A histidine, whose ring can both pack against a neighbour and form hydrogen bonds, sits on a strand of the target, a bacterial pyridoxamine 5'-phosphate oxidase N-terminal domain-containing protein. The surrounding site mixes charged and hydrophobic side chains.

The target sequence is: MMDLDKAITWASTTHHGVLITLRKDGRPQSSDIAYTVIGGKFCISATATRAKTINLLRDNRAVLHITSSETWSYISFDGIAEITQTAQQPEDSVCKELAKVFTAIQKKQHPNWDEFNQAMINDKRLVIRFVPDRAVGQIN

The starting design, a 74-residue minibinder, is: GLSSELTEEEKEEILSKLAGELASRVRVKFLEDSVFVAVLDKNGKIIGEYYIEFRFSKNADDIFQKIKKLVEEN

Backbone model:
Amino acid sequence: MMDLDKAITWASTTHHGVLITLRKDGRPQSSDIAYTVIGGKFCISATATRAKTINLLRDNRAVLHITSSETWSYISFDGIAEITQTAQQPEDSVCKELAKVFTAIQKKQHPNWDEFNQAMINDKRLVIRFVPDRAVGQIN
Amino acid sequence: GLSSELTEEEKEEILSKLAGELASRVRVKFLEDSVFVAVLDKNGKIIGEYYIEFRFSKNADDIFQKIKKLVEEN
């Protein structure tokens, strides 16, 4: 087992990983995702209708795997997902969290926040917060 | 704008355009609702990492033009 805080700190320097969720029949399903770390949780913007969202609403257990070929490093996190409500109104708490996730990953402001908020609502977007409890891997 | 997913045809259009103009300067990976872009220097070292969300792009060519602009800015 790797020290969890050390693993999260390493993972916070990048934004891409593979999220593994469980289908209804128990088969693992992998999804390439972009994330940002906020308060020790891996925050992911997703629509309510995506496979990963549907799987996690049924069974919130997940694995998040992060690889850096540049440094020959990888971490696999076991954990559970917290899932927000979908965005409902401009500037609601979900829209604000979605904007924070967008800004952290893009490293710049959206050029039109009204357009952003409306898109989040129209897409029925939410935040998946993956909460890790174990880490294994290698940091070089 | 585009939906939150690209079709296989849209992905192939982007890849074809990149291969024709920017192949040595960029690597891309299509995620479910965005494309991850690594910009390379002339030695192949990654000098910038970016994400372009499909939702906020007009079409596949717009995504290609955004990638091209990222290369120009580095």

All structures and outcomes here are computed rather than measured, with each effect judged by comparing predicted interfaces. The starting design has no reliable placement on the target, and each candidate makes one swap in the best design so far.

## Candidate 1: F56I

What happens when F56I replaces an aromatic ring in a binder loop with a branched side chain? The swap is predicted to be harmful and is dropped. Neither version has a dependable pose, so contacts cannot explain the loss.

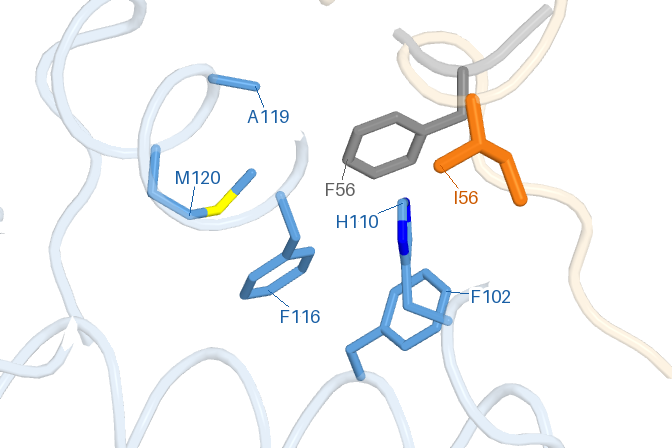
F56I is shown with the old side chain in gray, the new one in orange, and target residues including Phe102, His110 and Phe116 in blue. Each close-up shows one of several predicted models, with close polar atoms joined by dashes; a bond that most other predictions lack is treated as absent in the text.

## Candidate 2: E5I

How does the design respond to E5I, which makes an acidic loop residue hydrophobic? It ranks about level with the start, which stays in place. The binder still has no settled position, so this says little about what the residue might touch.

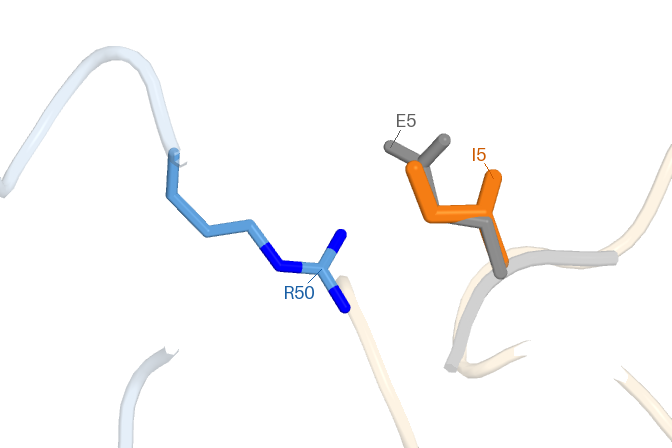
E5I is shown beside the target's Arg50.

## Candidate 3: E53P

What does E53P do by putting proline in the binder's third strand? It brings a large predicted gain and becomes the best design so far. The binder now adopts a clear pose, with Pro53 resting against the target's Phe102 and Gln106. Proline removes a negative charge, offers a nonpolar ring and restricts the backbone, and any of these could suit this helical part of the target.

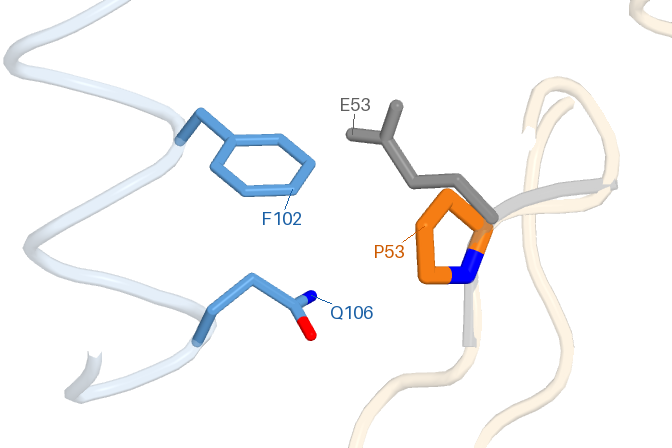
E53P is shown with the target's Phe102 and Gln106.

## Candidate 4: I46Y

With Pro53 carried forward, how does the loop swap I46Y fare? It is predicted to be harmless but no real help, and is not kept. Tyrosine lies against the target's Glu70 just as isoleucine does. The binder's Glu49 also picks up a hydrogen bond to the target's Thr14, a reminder that an added contact need not raise a design's rank.

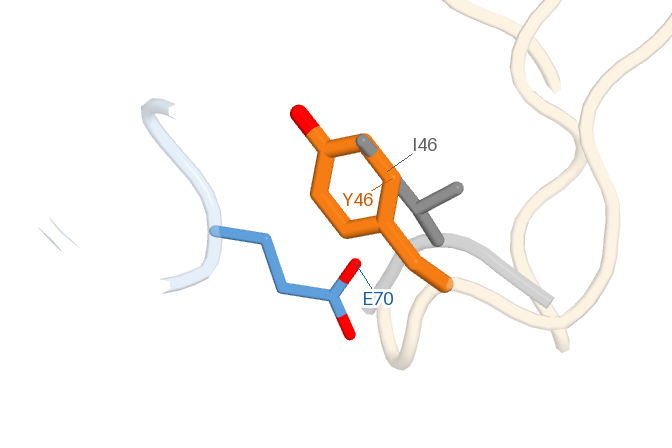
I46Y is shown beside the target's Glu70.

## Candidate 5: D33W

What follows when D33W trades a small loop acid for tryptophan? The candidate comes out far behind in the prediction. The binder's Asp33 forms salt bridges with the target's Arg50 and Arg125, whereas the tryptophan version cannot be placed reliably. A bulky, neutral ring probably fits poorly where arginines offer positive charge, and Asp33 stays.

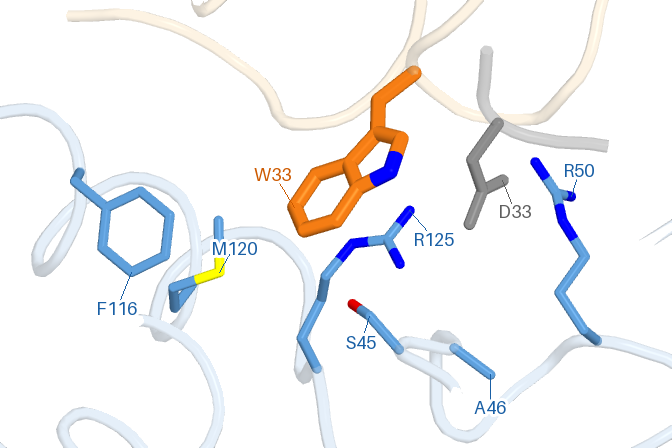
D33W is shown among target residues including Arg50, Phe116 and Arg125.

## Candidate 6: P53D

Where does P53D, which puts aspartate in the third strand, leave the design? It ranks far lower, so proline remains. The packing against the target's Phe102 and Gln106 gives way to an uncertain pose. Both acids tried here leave the binder unsettled, which suggests that negative charge is unwelcome, that proline's shape matters, or both.

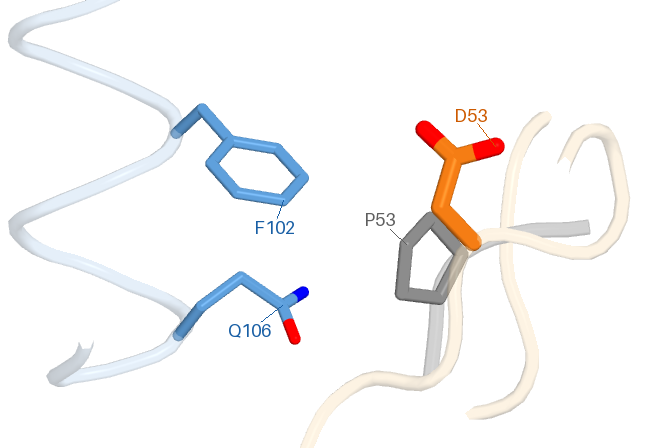
P53D is shown with the target's Phe102 and Gln106.

## Candidate 7: R55N

What is the effect of R55N, which exchanges a long, basic loop residue for a short amide? The result is a large predicted loss, and the swap is discarded. The binder's Arg55 lies against the target's Ala119 and forms a salt bridge with its Asp123. With asparagine no clear pose emerges, plausibly because it has neither the reach nor the charge for that role.

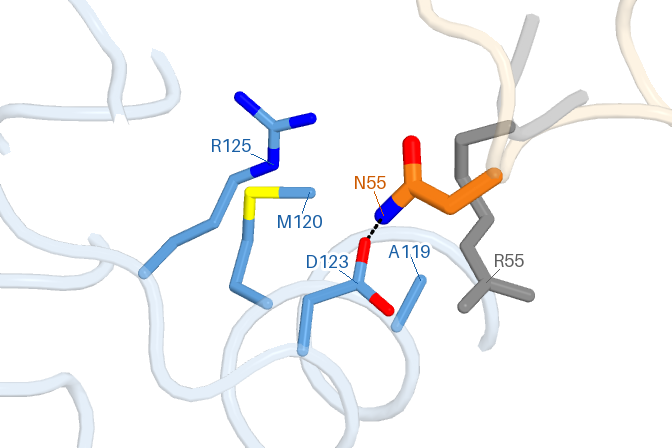
R55N is shown with the target's Ala119, Met120, Asp123 and Arg125.

## Candidate 8: F56N

How does F56N, a polar swap at the next loop position, compare? It scores far below the best design so far and is set aside. In the posed binder, Phe56 nestles among the target's Phe102, His110, Glu115, Phe116, Ala119 and Met120. Asparagine leaves the placement uncertain, probably because a small amide cannot fill this largely hydrophobic pocket.

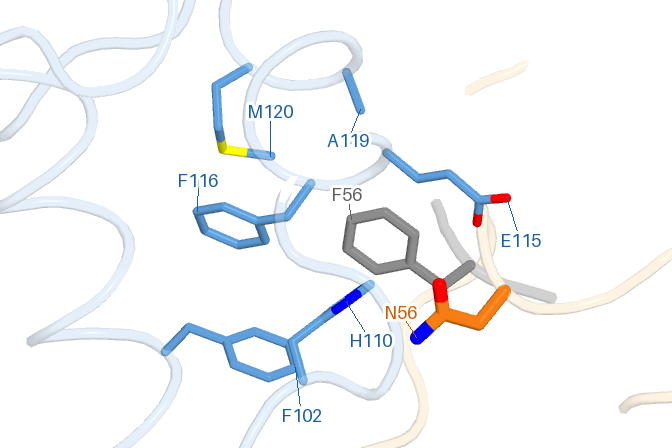
F56N is shown among target residues including Phe102, His110, Phe116 and Met120.

## Candidate 9: Y51T

What comes of Y51T, which puts threonine in the third strand? The candidate ranks lower, and Tyr51 stays. This binder tyrosine touches the target's His15, His16 and Ile105, and hydrogen-bonds to both the side chain and the backbone of His16.

Threonine keeps the Ile105 contact and a hydrogen bond from its own backbone to the target's Gln106, but loses the histidines. Although threonine generally suits strands, it seems too short to span this surface.

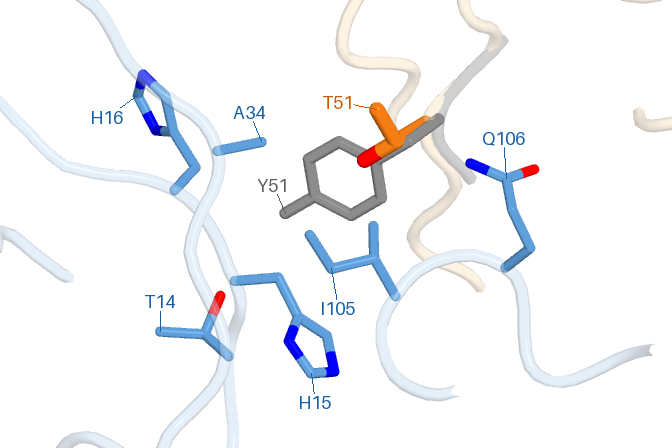
Y51T is shown with target residues including His15, His16, Ile105 and Gln106.

## Candidate 10: R55V

How does the binder's loop take to valine in R55V? The swap is predicted to be very harmful and is not adopted. Valine touches the target's Asp123 but cannot form the salt bridge, and the Ala119 contact disappears.

Elsewhere, the binder's Asp33 loses its salt bridge to the target's Arg50. The target's His16 gains packing from the binder's Lys29 but loses a hydrogen bond from its Tyr51. Together with the asparagine result, this points to a need for a long, positive side chain at binder position 55.

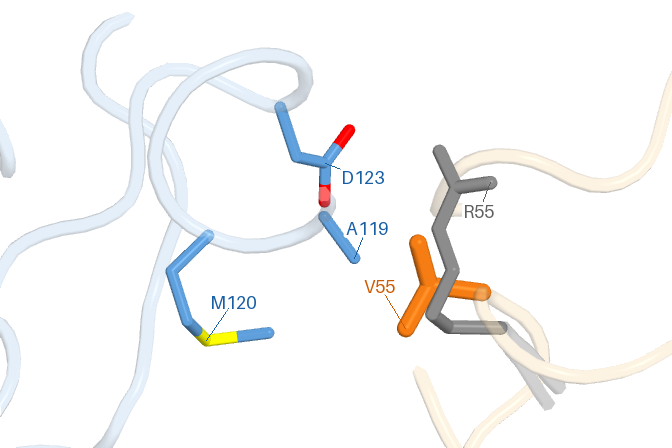
R55V is shown with the target's Ala119, Met120 and Asp123.

## Candidate 11: F36D

What happens when F36D places an acid in the binder's second strand? The design falls far behind in the prediction, and the swap is dropped. The binder's Phe36 leans on the target's His16, while the aspartate version finds no dependable pose. The histidine appears to favor a broad ring over a small charged group here, though aspartate may also unsettle the strand.

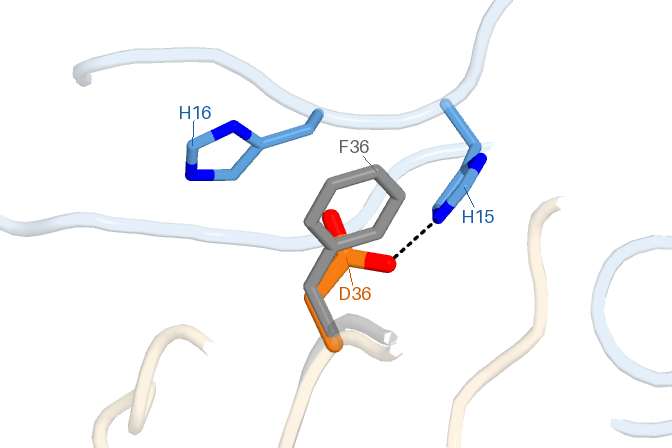
F36D is shown with the target's His15 and His16.

## Candidate 12: F36Y

And what of F36Y, which adds a hydroxyl to the same ring? It comes out ahead in the prediction, and Tyr36 joins Pro53 in the best design so far. Tyrosine preserves the packing against the target's His16, consistent with a preference for an aromatic residue. The contacts do not explain the gain itself: the hydroxyl shows no new bond to the target, and the binder's Pro53 loses touch with the target's Gln106.

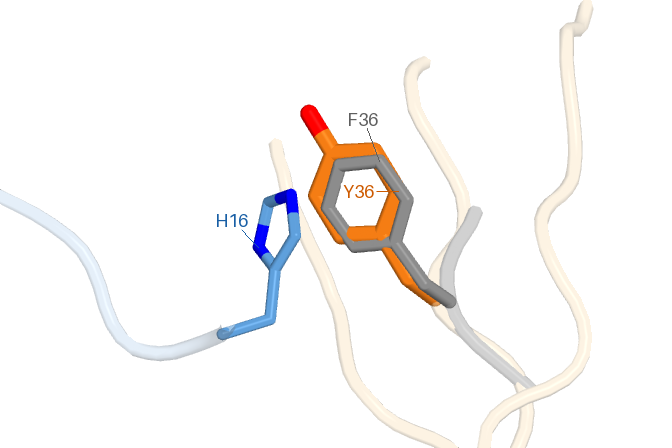
F36Y is shown beside the target's His16.

## Candidate 13: L31E

What does L31E do by bringing a charge to a hydrophobic loop position? It causes a large predicted loss, so leucine is retained. The binder's Leu31 sits against His16, Asp32 and Ala34 on the target's strands, and with glutamate the pose becomes uncertain. Likely reasons are the loss of nonpolar packing and repulsion from the target's Asp32.

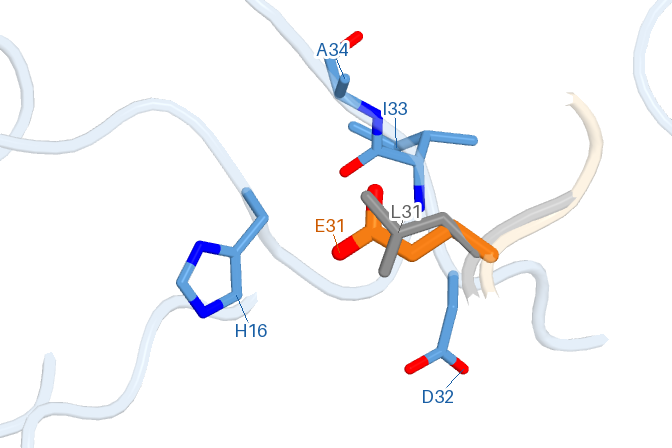
L31E is laid onto the earlier design's pose, with the target's His16, Asp32, Ile33 and Ala34.

## Candidate 14: F56Y

How does F56Y, which gives a loop phenylalanine a hydroxyl, turn out? It scores far below the best design so far, and Phe56 stays. Tyrosine still meets the target's Phe102 and His110 but no longer its Glu115, Phe116, Ala119 or Met120. The binder's Ser4 also loses a hydrogen bond to the target's Asp123, and new contacts from the binder's Tyr51 and Pro53 do not compensate.

The pocket may have no room or partner for a hydroxyl. Since isoleucine and asparagine also rank lower, albeit in earlier designs, a plain aromatic ring seems the closest fit.

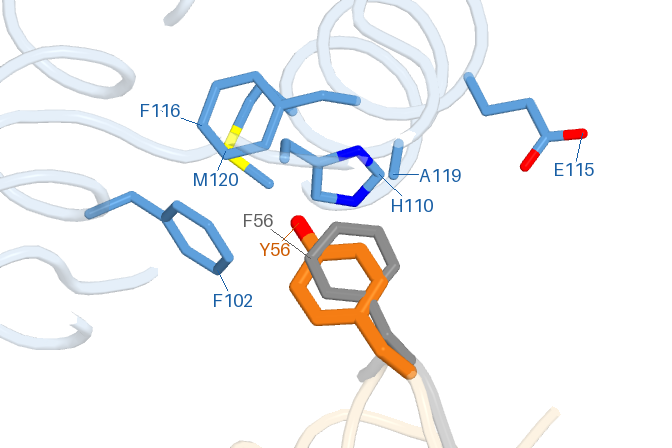
F56Y is shown among target residues including Phe102, His110, Phe116 and Met120.

## Candidate 15: F64Y

What does the same chemical change do in the binder's second helix, as F64Y? It is predicted to be harmless, ranking about level, and is not carried forward. Neither ring makes lasting contact with the target, which probably explains the indifference. The effect of a phenylalanine-to-tyrosine swap evidently depends on its surroundings.

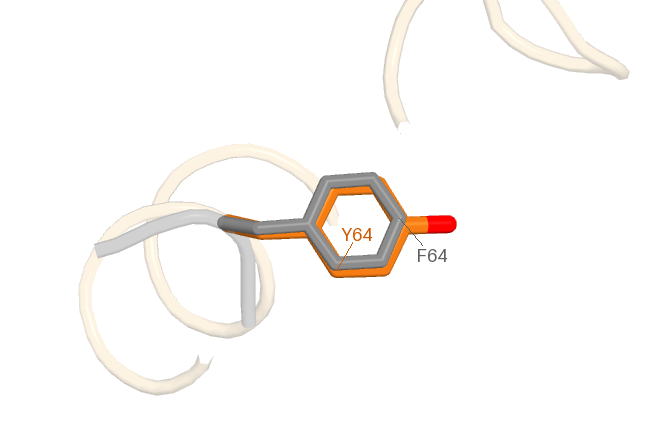
F64Y is shown with no target residue close enough to be drawn.

## Candidate 16: E32H

Where does E32H, a change from acid to histidine in a binder loop, land? It roughly ties in the prediction, so glutamate stays. The binder's Glu32 forms salt bridges with the target's Arg50 and Lys52 and a hydrogen bond with its Ser31. Histidine gives these up, instead packing against the target's Ile33 and Lys52 and hydrogen-bonding to the backbone of its Ser45.

Both residues use their own backbone to bond with the target's Asp32 and Arg50. Meanwhile the binder's Leu31 and Pro53 gain packing, and its Ser4 loses its hydrogen bonds. The preserved backbone bonds and offsetting changes may account for the tie.

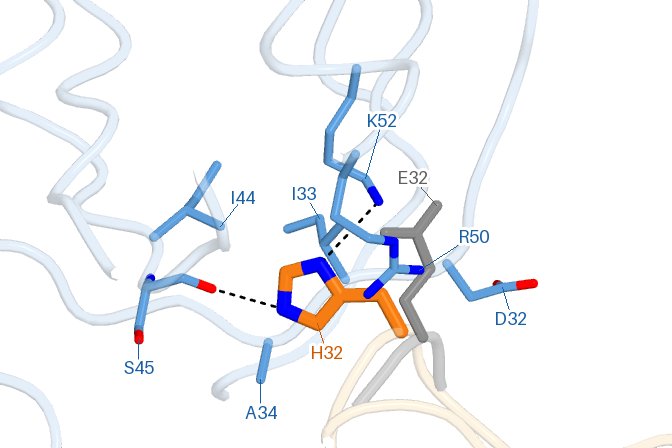
E32H is shown with target residues including Asp32, Ile33, Ser45, Arg50 and Lys52.

## Candidate 17: L31I

What results from L31I, which moves the branch point of a loop side chain? The candidate ranks far lower and is not kept. Isoleucine retains leucine's contacts with the target's His16, Asp32 and Ala34 and adds Ile33, so the local contacts do not explain the drop.

Farther off, the binder's Tyr36 leaves the target's His16, and the binder's Ser4 loses hydrogen bonds to the target's Asp123 and Arg125, although binder residues Lys29, Tyr51 and Pro53 gain packing. Branching nearer the backbone may nudge the binder into a less favorable arrangement.

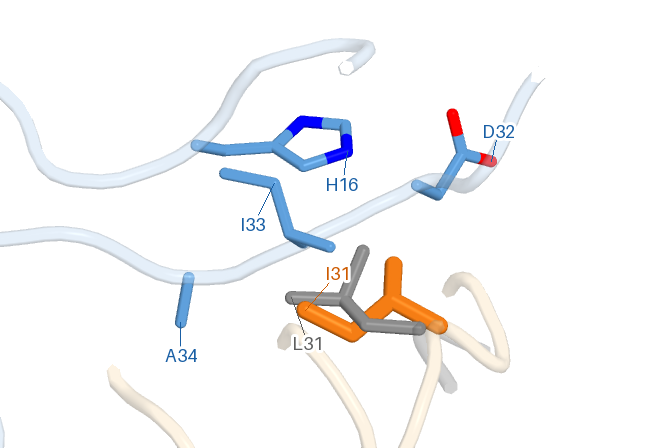
L31I is shown with the target's His16, Asp32, Ile33 and Ala34.

## What the target wants

The overall best design carries E53P and F36Y, ranks far higher than the start, and has a confidently predicted interface.

Its sequence is: GLSSELTEEEKEEILSKLAGELASRVRVKFLEDSVYVAVLDKNGKIIGEYYIPFRFSKNADDIFQKIKKLVEEN

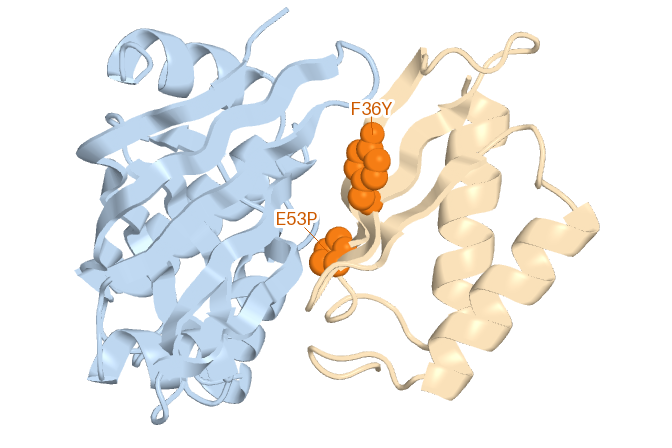
The final complex is shown with the target in pale blue, the binder in pale orange, and the side chains from E53P and F36Y as orange spheres.

The predictions favor closely fitted hydrophobic and aromatic side chains. The binder's Phe56 occupies the pocket around the target's Phe102, Phe116 and Met120. The target's His16 gathers the binder's Leu31, Tyr36 and Tyr51, with leucine preferred even over its isomer and tyrosine the best residue tried at both strand positions. Proline is favored at binder position 53, although it has no steady target contact in the final design, so its value may lie in shaping the backbone or removing an acid.

Around this packing, the predictions favor complementary charges: the binder's Arg55 pairs with the target's Asp123, and the binder's Asp33 with the target's Arg125. The binder's Ser4, Glu5, Lys29 and Glu32 add polar contacts, with position 32 also accepting histidine. Binder positions 46 and 64 tolerate tyrosine without benefit.

The predictions argue against acids at binder positions 31, 36 and 53, a bulky neutral ring at 33, and short side chains at 51 and 55. They also caution against trusting resemblance at closely packed positions, since L31I and F56Y both bring large predicted losses.